# Designing an antibody against a bacterial cold shock protein

Exposed aromatic rings sit beside acidic and basic side chains at this site, so a binder faces greasy and charged surface at once. The target is a CspA-family cold shock protein from the Rhizobium/Agrobacterium group, and the binder is an antibody Fv. All structures and binding effects here are computed, not measured.

Target: MPSGRIIKWMTDRGFGFIQEDGERGNAGDFVHISAMPDTDAPRIGQRFDFDRVTGMDGRTKAVNVREVTTWGEAAYL

Starting design: VH: QVQLVQSGAEVKKPGASVKVSCKASGYTSTNYFMNWVRQAPGQGLEWMGEISDFPDSPYYDEKFQGRVTMTRDTSISTAYMELSRLRSDDTAVYYCARTDFSGDPAIDYWGQGTTVTVSS VL: DIQMTQSPSFLSASVGDRVTITCRASQSVDDWLAWYQQKPEKAPKRLIYKASTLQSGVPSRFSGSGSGTEFTLTISSLQPEDFATYYCQQYYSDSYTFGQGTKLEIK

A model of the two together, with the target as the first chain:
Amino acid sequence: MPSGRIIKWMTDRGFGFIQEDGERGNAGDFVHISAMPDTDAPRIGQRFDFDRVTGMDGRTKAVNVREVTTWGEAAYL
Amino acid sequence: QVQLVQSGAEVKKPGASVKVSCKASGYTSTNYFMNWVRQAPGQGLEWMGEISDFPDSPYYDEKFQGRVTMTRDTSISTAYMELSRLRSDDTAVYYCARTDFSGDPAIDYWGQGTTVTVSS
Amino acid sequence: DIQMTQSPSFLSASVGDRVTITCRASQSVDDWLAWYQQKPEKAPKRLIYKASTLQSGVPSRFSGSGSGTEFTLTISSLQPEDFATYYCQQYYSDSYTFGQGTKLEIK
Repeated sequence: MPSGRIIKWMTDRGFGFIQEDGERGNAGDFVHISAMPDTDAPRIGQRFDFDRVTGMDGRTKAVNVREVTTWGEAAYL
Repeated sequence: QVQLVQSGAEVKKPGASVKVSCKASGYTSTNYFMNWVRQAPGQGLEWMGEISDFPDSPYYDEKFQGRVTMTRDTSISTAYMELSRLRSDDTAVYYCARTDFSGDPAIDYWGQGTTVTVSS
Repeated sequence: DIQMTQSPSFLSASVGDRVTITCRASQSVDDWLAWYQQKPEKAPKRLIYKASTLQSGVPSRFSGSGSGTEFTLTISSLQPEDFATYYCQQYYSDSYTFGQGTKLEIK
């Protein structure tokens, strides 16, 4: 399951790019704000977990973007 | 390959409107932005805005806000740009151009252009 | 809006010359910059994207460099078919802007 960082955000157009951890030198995966967990624009460098889907035209995008769950919060409940 | 085929040249009077069409072919996609860019005679390129199928589309450059309307008909893979209250300095070639999202959002496919001439 | 300023606006050079065109942004665009070639009566063609990535099918004599506010397009050995107008374009902000263009004539 991919995790990555927001590397670009077009605030007024409502989209950006998330780069998977360990990837280098690319624009990352396209993500529309409708796939984000929050209606506020994300910050550059903010980390998320996400799913990757391939469209009918072979292009990929990030969907079901989620806040990274810290394992420390779940450890004692 | 992707091809963008635009409607033919138009001659208009000041105060009129023009609607340019742009038909995409080559492969089917609903996840793209169609950009509109114009070029006045002997001048540079001027970005007008973009349209997609996302809810917060279209997006217009401030210079054209209030005069431009961008629409699309996905059933025929066609985008439209309408510019109203035309004046002589709207004389230009109007291009549609796609953004391919696989790794880079820069414009990468251009239509052949549509000449719009506005004269009294 | 982010203003893009190219220099020179007009350039005359000989076949075989090394040519450099500069593009300056009014504020940082990081590396979200593309270069286009436009021949008379034709649509623009993308040469370079992400400041330095060569578009597939573009001859290796074309290269791009820079980040932030200053960028260059270089043609290492000018060919007759390189007669064209060249544009830089930022795609960093929500509203894209182009440079005013550099017209390259071949002597």

Binder residues are labelled heavy or light and numbered sequentially along each chain.

## The light-chain loops and their neighbors

Light Trp32, in CDR-L1, rests against target Lys8 and Ala27. What does changing Trp32 to Tyr do?

Result: The substitution is predicted to be neutral and is not kept. Tyrosine retains target Lys8 but loses Ala27, while heavy Pro105 gains target Phe15. A smaller aromatic ring seems sufficient.

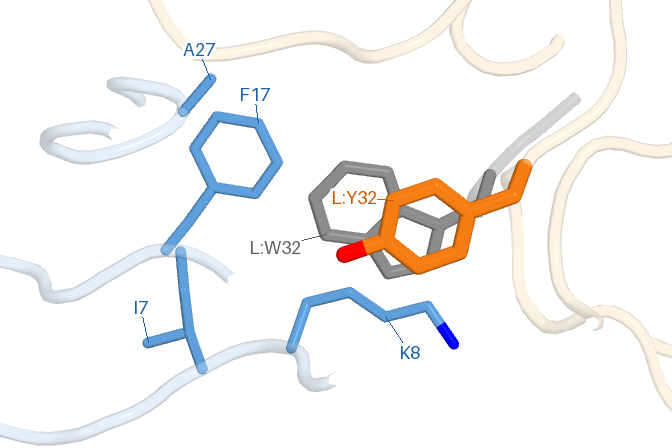
Light Trp32 (gray) to Tyr (orange), with target Ile7, Lys8, Phe17 and Ala27 in blue. Dashes in these pictures mark polar contacts in a single prediction; the discussion ignores those that don't recur across predictions.

Light Asp94, in CDR-L3, lies against target Met10, Asp12 and Arg13, hydrogen-bonding to the backbone of the latter two despite Asp12's like charge. How does Asp94 to Gln fare?

Result: The variant is predicted to bind far worse, with no reliable pose, and is dropped. The short carboxylate's fit to the backbone probably outweighs any repulsion.

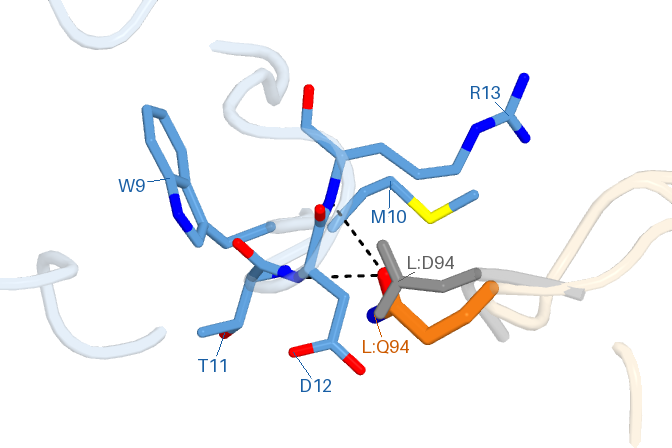
Light Asp94 to Gln beside target Trp9 through Arg13.

Heavy Thr99, in CDR-H3, has no lasting target contact, and light Tyr91, in CDR-L3, grazes target Lys8 and Met10. What follows from Thr99 to Ile with Tyr91 to Arg?

Result: The modelled interaction gets much weaker, and neither substitution is kept. No dependable pose emerges. Arginine might repel target Lys8, but this variant cannot separate the two changes.

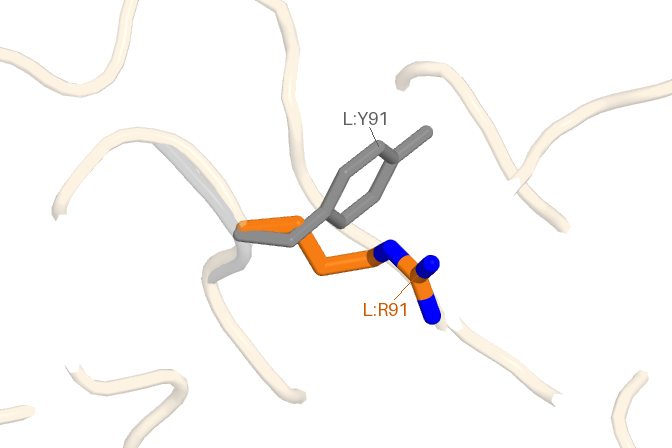
Light Tyr91 to Arg, overlaid on the earlier pose, with no target residue near enough to draw.

## The heavy-chain CDR-H1 and CDR-H3 loops

In CDR-H1, heavy Asn31 hydrogen-bonds to target Lys61, while heavy Tyr27 makes no consistent contact. What about Tyr27 to Phe with Asn31 to Ser?

Result: Predicted binding is about unchanged, so the starting design stays. Neither new residue steadily engages the target, suggesting that the Lys61 bond is dispensable.

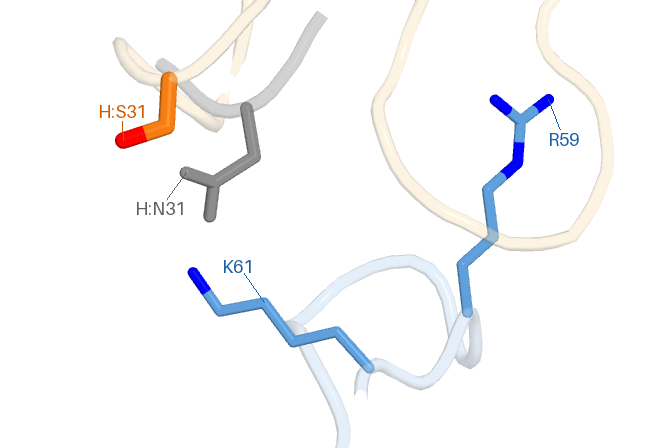
Heavy Asn31 to Ser near target Arg59 and Lys61.

Heavy Ser102, in CDR-H3, leans on target Arg59. What happens when Ser102 to Asn accompanies heavy Thr99 to Ile, at a position lacking steady contact?

Result: The pair is predicted to improve binding and enters the best design so far. Ile99 brushes target Arg13 and Phe15, and Asn102 skims target Asn26, Gly28 and Arg59. Heavy Tyr32 gains a hydrogen bond to target Asp57, while light Tyr92 loses its packing against target Lys8. The loop may sit better, though neither substitution can be credited alone. Isoleucine's presence here makes light Arg91 the likelier cause of the earlier loss.

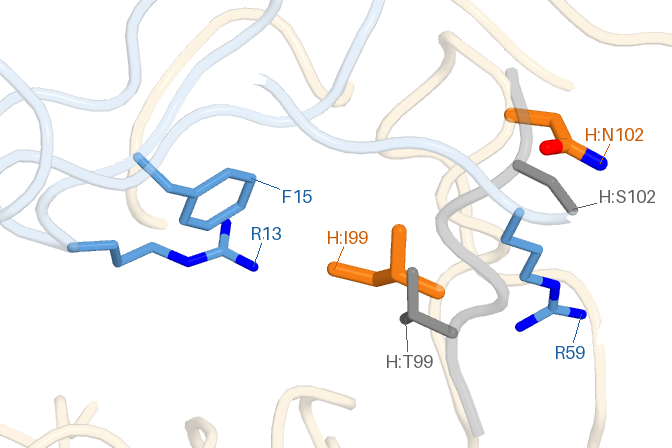
Heavy Ser102 to Asn and Thr99 to Ile, with target Arg13, Phe15 and Arg59.

## The light chain at target Lys8

Light Tyr91 makes only glancing contact with target Lys8 and Met10. What does Tyr91 to Asp do?

Result: It is computed to be unfavorable and is set aside. Asp91 forms a salt bridge and a backbone hydrogen bond with Lys8, but the pose shifts. Heavy Phe101 loses target Phe30, heavy Pro105 loses target Phe17, and light Tyr92 loses its backbone bond to Lys8. The charge pair apparently does not repay these losses.

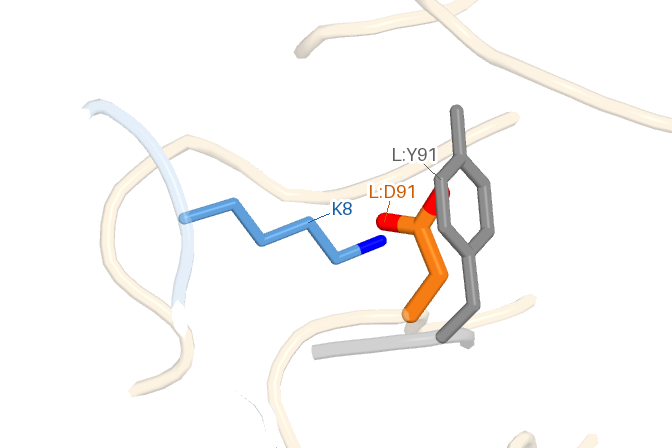
Light Tyr91 to Asp beside target Lys8.

## The target's aromatic face

Heavy Tyr32, in CDR-H1, hydrogen-bonds to target Asp57 and touches Arg59. Heavy Phe101, in CDR-H3, lies against target Phe17 and Phe30. How does Tyr32 to Ser with Phe101 to Pro fare?

Result: The pair is predicted to be strongly deleterious and is discarded. No trustworthy pose remains. Removing both rings probably costs packing, and proline may also distort the loop.

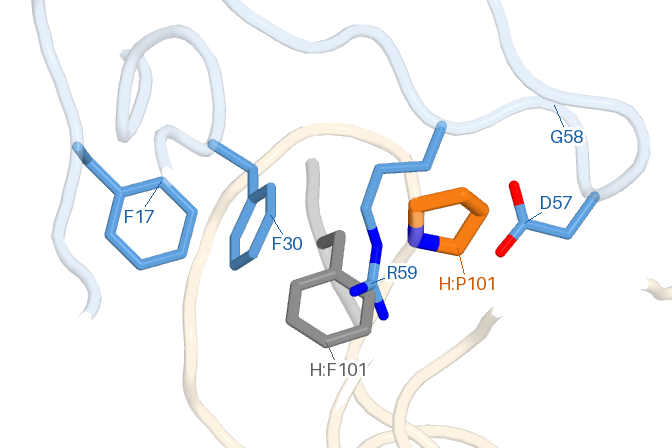
Heavy Phe101 to Pro, with target Phe17, Phe30, Asp57 and Arg59.

Heavy Phe54, in CDR-H2, sits against target Phe30 and His32. What is the effect of Phe54 to Leu?

Result: The modelled interaction gets weaker, so phenylalanine stays. Leucine keeps both partners, but other contacts rearrange. Gains include heavy Pro55 against target His32, while heavy Phe101 loses target Phe30 and heavy Tyr32 loses its bond to target Asp57. A flat ring may seat this face better than a branched chain.

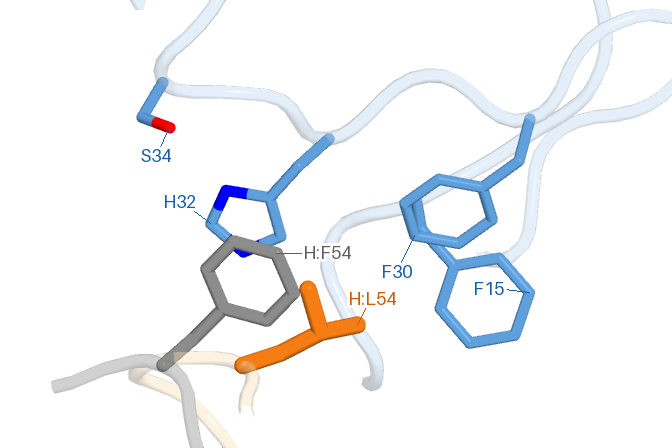
Heavy Phe54 to Leu, with target Phe15, Phe30, His32 and Ser34.

Heavy Ala106, in CDR-H3, has no regular target contact. What if Ala106 to Ser joins heavy Phe54 to Tyr, at the ring touching target Phe30 and His32?

Result: This variant is predicted to bind better, and both substitutions are carried forward. Tyr54 keeps the same partners, and Ser106 makes no steady contact. Tyrosine preserves the ring and adds a polar tip, but the contacts do not explain the gain.

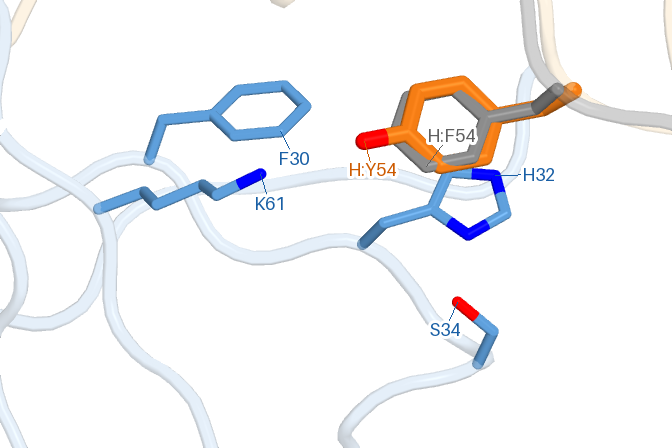
Heavy Phe54 to Tyr, with target Phe30, His32, Ser34 and Lys61.

Heavy Phe33, in CDR-H1, meets target Phe15 and Phe30. What does Phe33 to Trp do?

Result: Tryptophan is predicted to impair binding and is not kept. It retains both partners and also reaches target His32, so lost contacts are not the explanation. The larger ring may fit less comfortably.

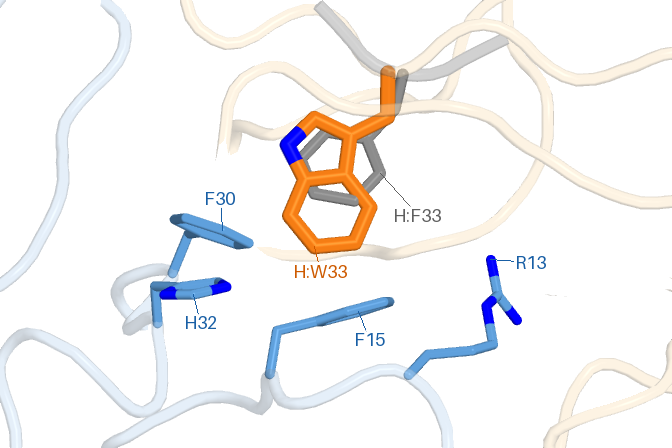
Heavy Phe33 to Trp, with target Arg13, Phe15, Phe30 and His32.

Heavy Tyr54 contacts target Phe30 and His32, and light Lys50, in CDR-L2, touches target Asn26. How does Tyr54 to Phe with Lys50 to Ser compare?

Result: The combination is computed to be unfavorable and is dropped. Phe54 keeps its partners, Ser50 hydrogen-bonds to Asn26, and light Trp32 also reaches Asn26. The missing tyrosine hydroxyl or the lost lysine could be responsible.

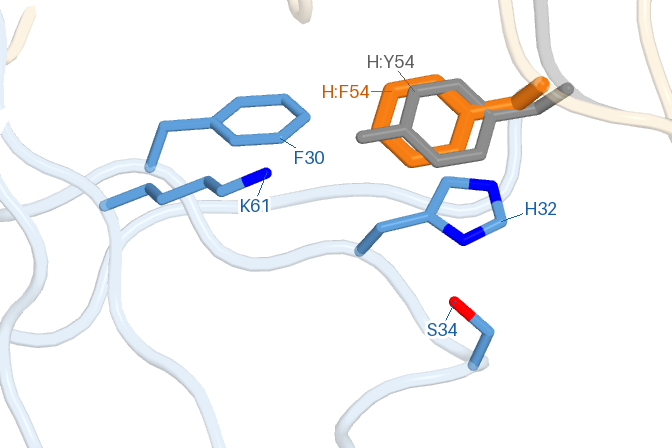
Heavy Tyr54 to Phe, with target Phe30, His32, Ser34 and Lys61.

Heavy Ile99 now just grazes target Arg13. What if the same heavy Tyr54 to Phe substitution comes with Ile99 to Thr?

Result: Predicted binding is worse, and the best design so far stands. Phe54 again keeps its partners, while Thr99 has no steady contact. Light-chain contacts shuffle, with light Tyr96 losing target Met10. Both variants restoring Phe54 lose ground, which suggests a preference for tyrosine without isolating it.

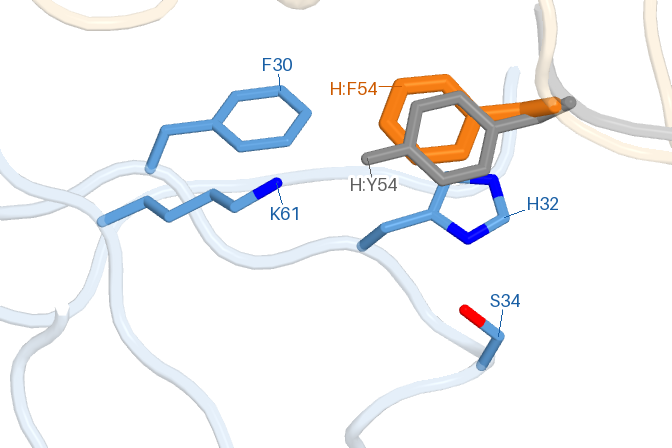
Heavy Tyr54 to Phe in this variant, near target Phe30, His32, Ser34 and Lys61.

Heavy Asn31 lightly touches target Phe30 and Lys61, and heavy Phe33 rests on target Phe15 and Phe30. What about Asn31 to Gln with Phe33 to Val?

Result: The pair is predicted to be deleterious and is not kept. Gln31 has no lasting contact, while Val33 retains both partners. Heavy Asn35 gains a hydrogen bond to target Arg13, and heavy Arg98 a salt bridge to target Asp57. Since position 31 tolerated serine, valine's smaller surface is the likelier cause.

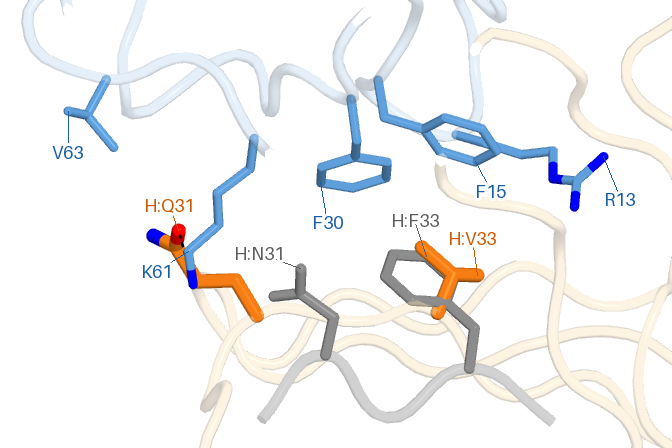
Heavy Phe33 to Val and Asn31 to Gln, with target Arg13, Phe15, Phe30 and Lys61.

## The light chain along target Lys8 to Arg13

Light Trp32 touches target Lys8, and light Asp94 hydrogen-bonds to the backbone of target Thr11, Asp12 and Arg13. What follows from Trp32 to Asp with Asp94 to Tyr?

Result: The modelled interaction gets far weaker, and the variant is discarded. Its pose cannot be established. As with glutamine, losing Asp94's backbone bonds is a plausible cause, though removing the tryptophan may contribute.

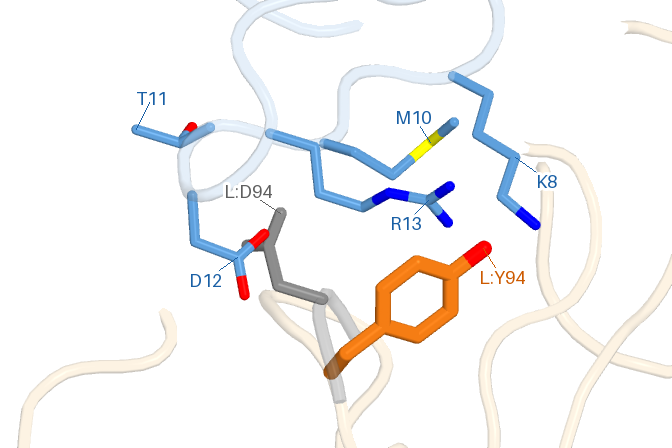
Light Asp94 to Tyr, with target Lys8 and Met10 through Arg13.

Light Tyr91 still only brushes target Lys8 and Met10. What does Tyr91 to Asp do in the best design so far?

Result: It is predicted to be beneficial and is kept. Asp91 hydrogen-bonds through its backbone to Lys8, without the earlier salt bridge or packing losses. Heavy Asn35 gains a bond to target Arg13, heavy Arg98 meets target Arg59, and heavy Ile99 meets target Phe15. The background differs from the earlier attempt only by heavy Tyr54 and Ser106, which may help the pose accommodate aspartate.

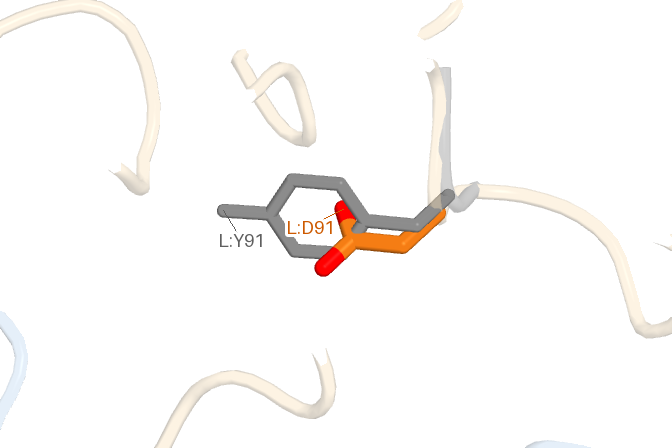
Light Tyr91 to Asp, with no target residue near enough to draw.

## The whole interface

The overall best design carries heavy Phe54 to Tyr, Thr99 to Ile, Ser102 to Asn and Ala106 to Ser, plus light Tyr91 to Asp. It is predicted to bind far better than the start, and its interface is modelled with confidence.

Final design: VH: QVQLVQSGAEVKKPGASVKVSCKASGYTSTNYFMNWVRQAPGQGLEWMGEISDYPDSPYYDEKFQGRVTMTRDTSISTAYMELSRLRSDDTAVYYCARIDFNGDPSIDYWGQGTTVTVSS VL: DIQMTQSPSFLSASVGDRVTITCRASQSVDDWLAWYQQKPEKAPKRLIYKASTLQSGVPSRFSGSGSGTEFTLTISSLQPEDFATYYCQQDYSDSYTFGQGTKLEIK

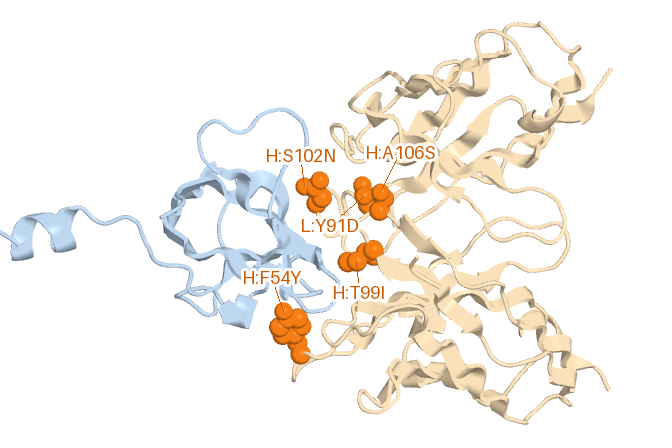
The final complex, with the target pale blue, the binder pale orange and the substituted side chains as orange spheres.

The predictions favor covering target Phe15, Phe17, Phe30 and His32 with rings: heavy Phe33, Tyr54, Phe101 and Pro105. Heavy Ile99 and Asn102 are favored as a pair, the former touching target Phe15 and the latter bonding to the backbone of target Gly28.

At the charged loop, they favor light Asp94 against the target backbone, with heavy Glu50, heavy Asn35 and light Tyr96 as polar partners for target Arg13, although those three were never varied. Near target Lys8, light position 32 accepts Trp or Tyr, and light Asp91 is favored only in the background where the aromatic packing survives.

The predictions argue against replacing light Asp94, enlarging heavy Phe33 or removing the ring at heavy position 54. Paired substitutions also caution against shrinking heavy Phe33, placing arginine at light position 91, and losing the rings of heavy Tyr32 and Phe101 together.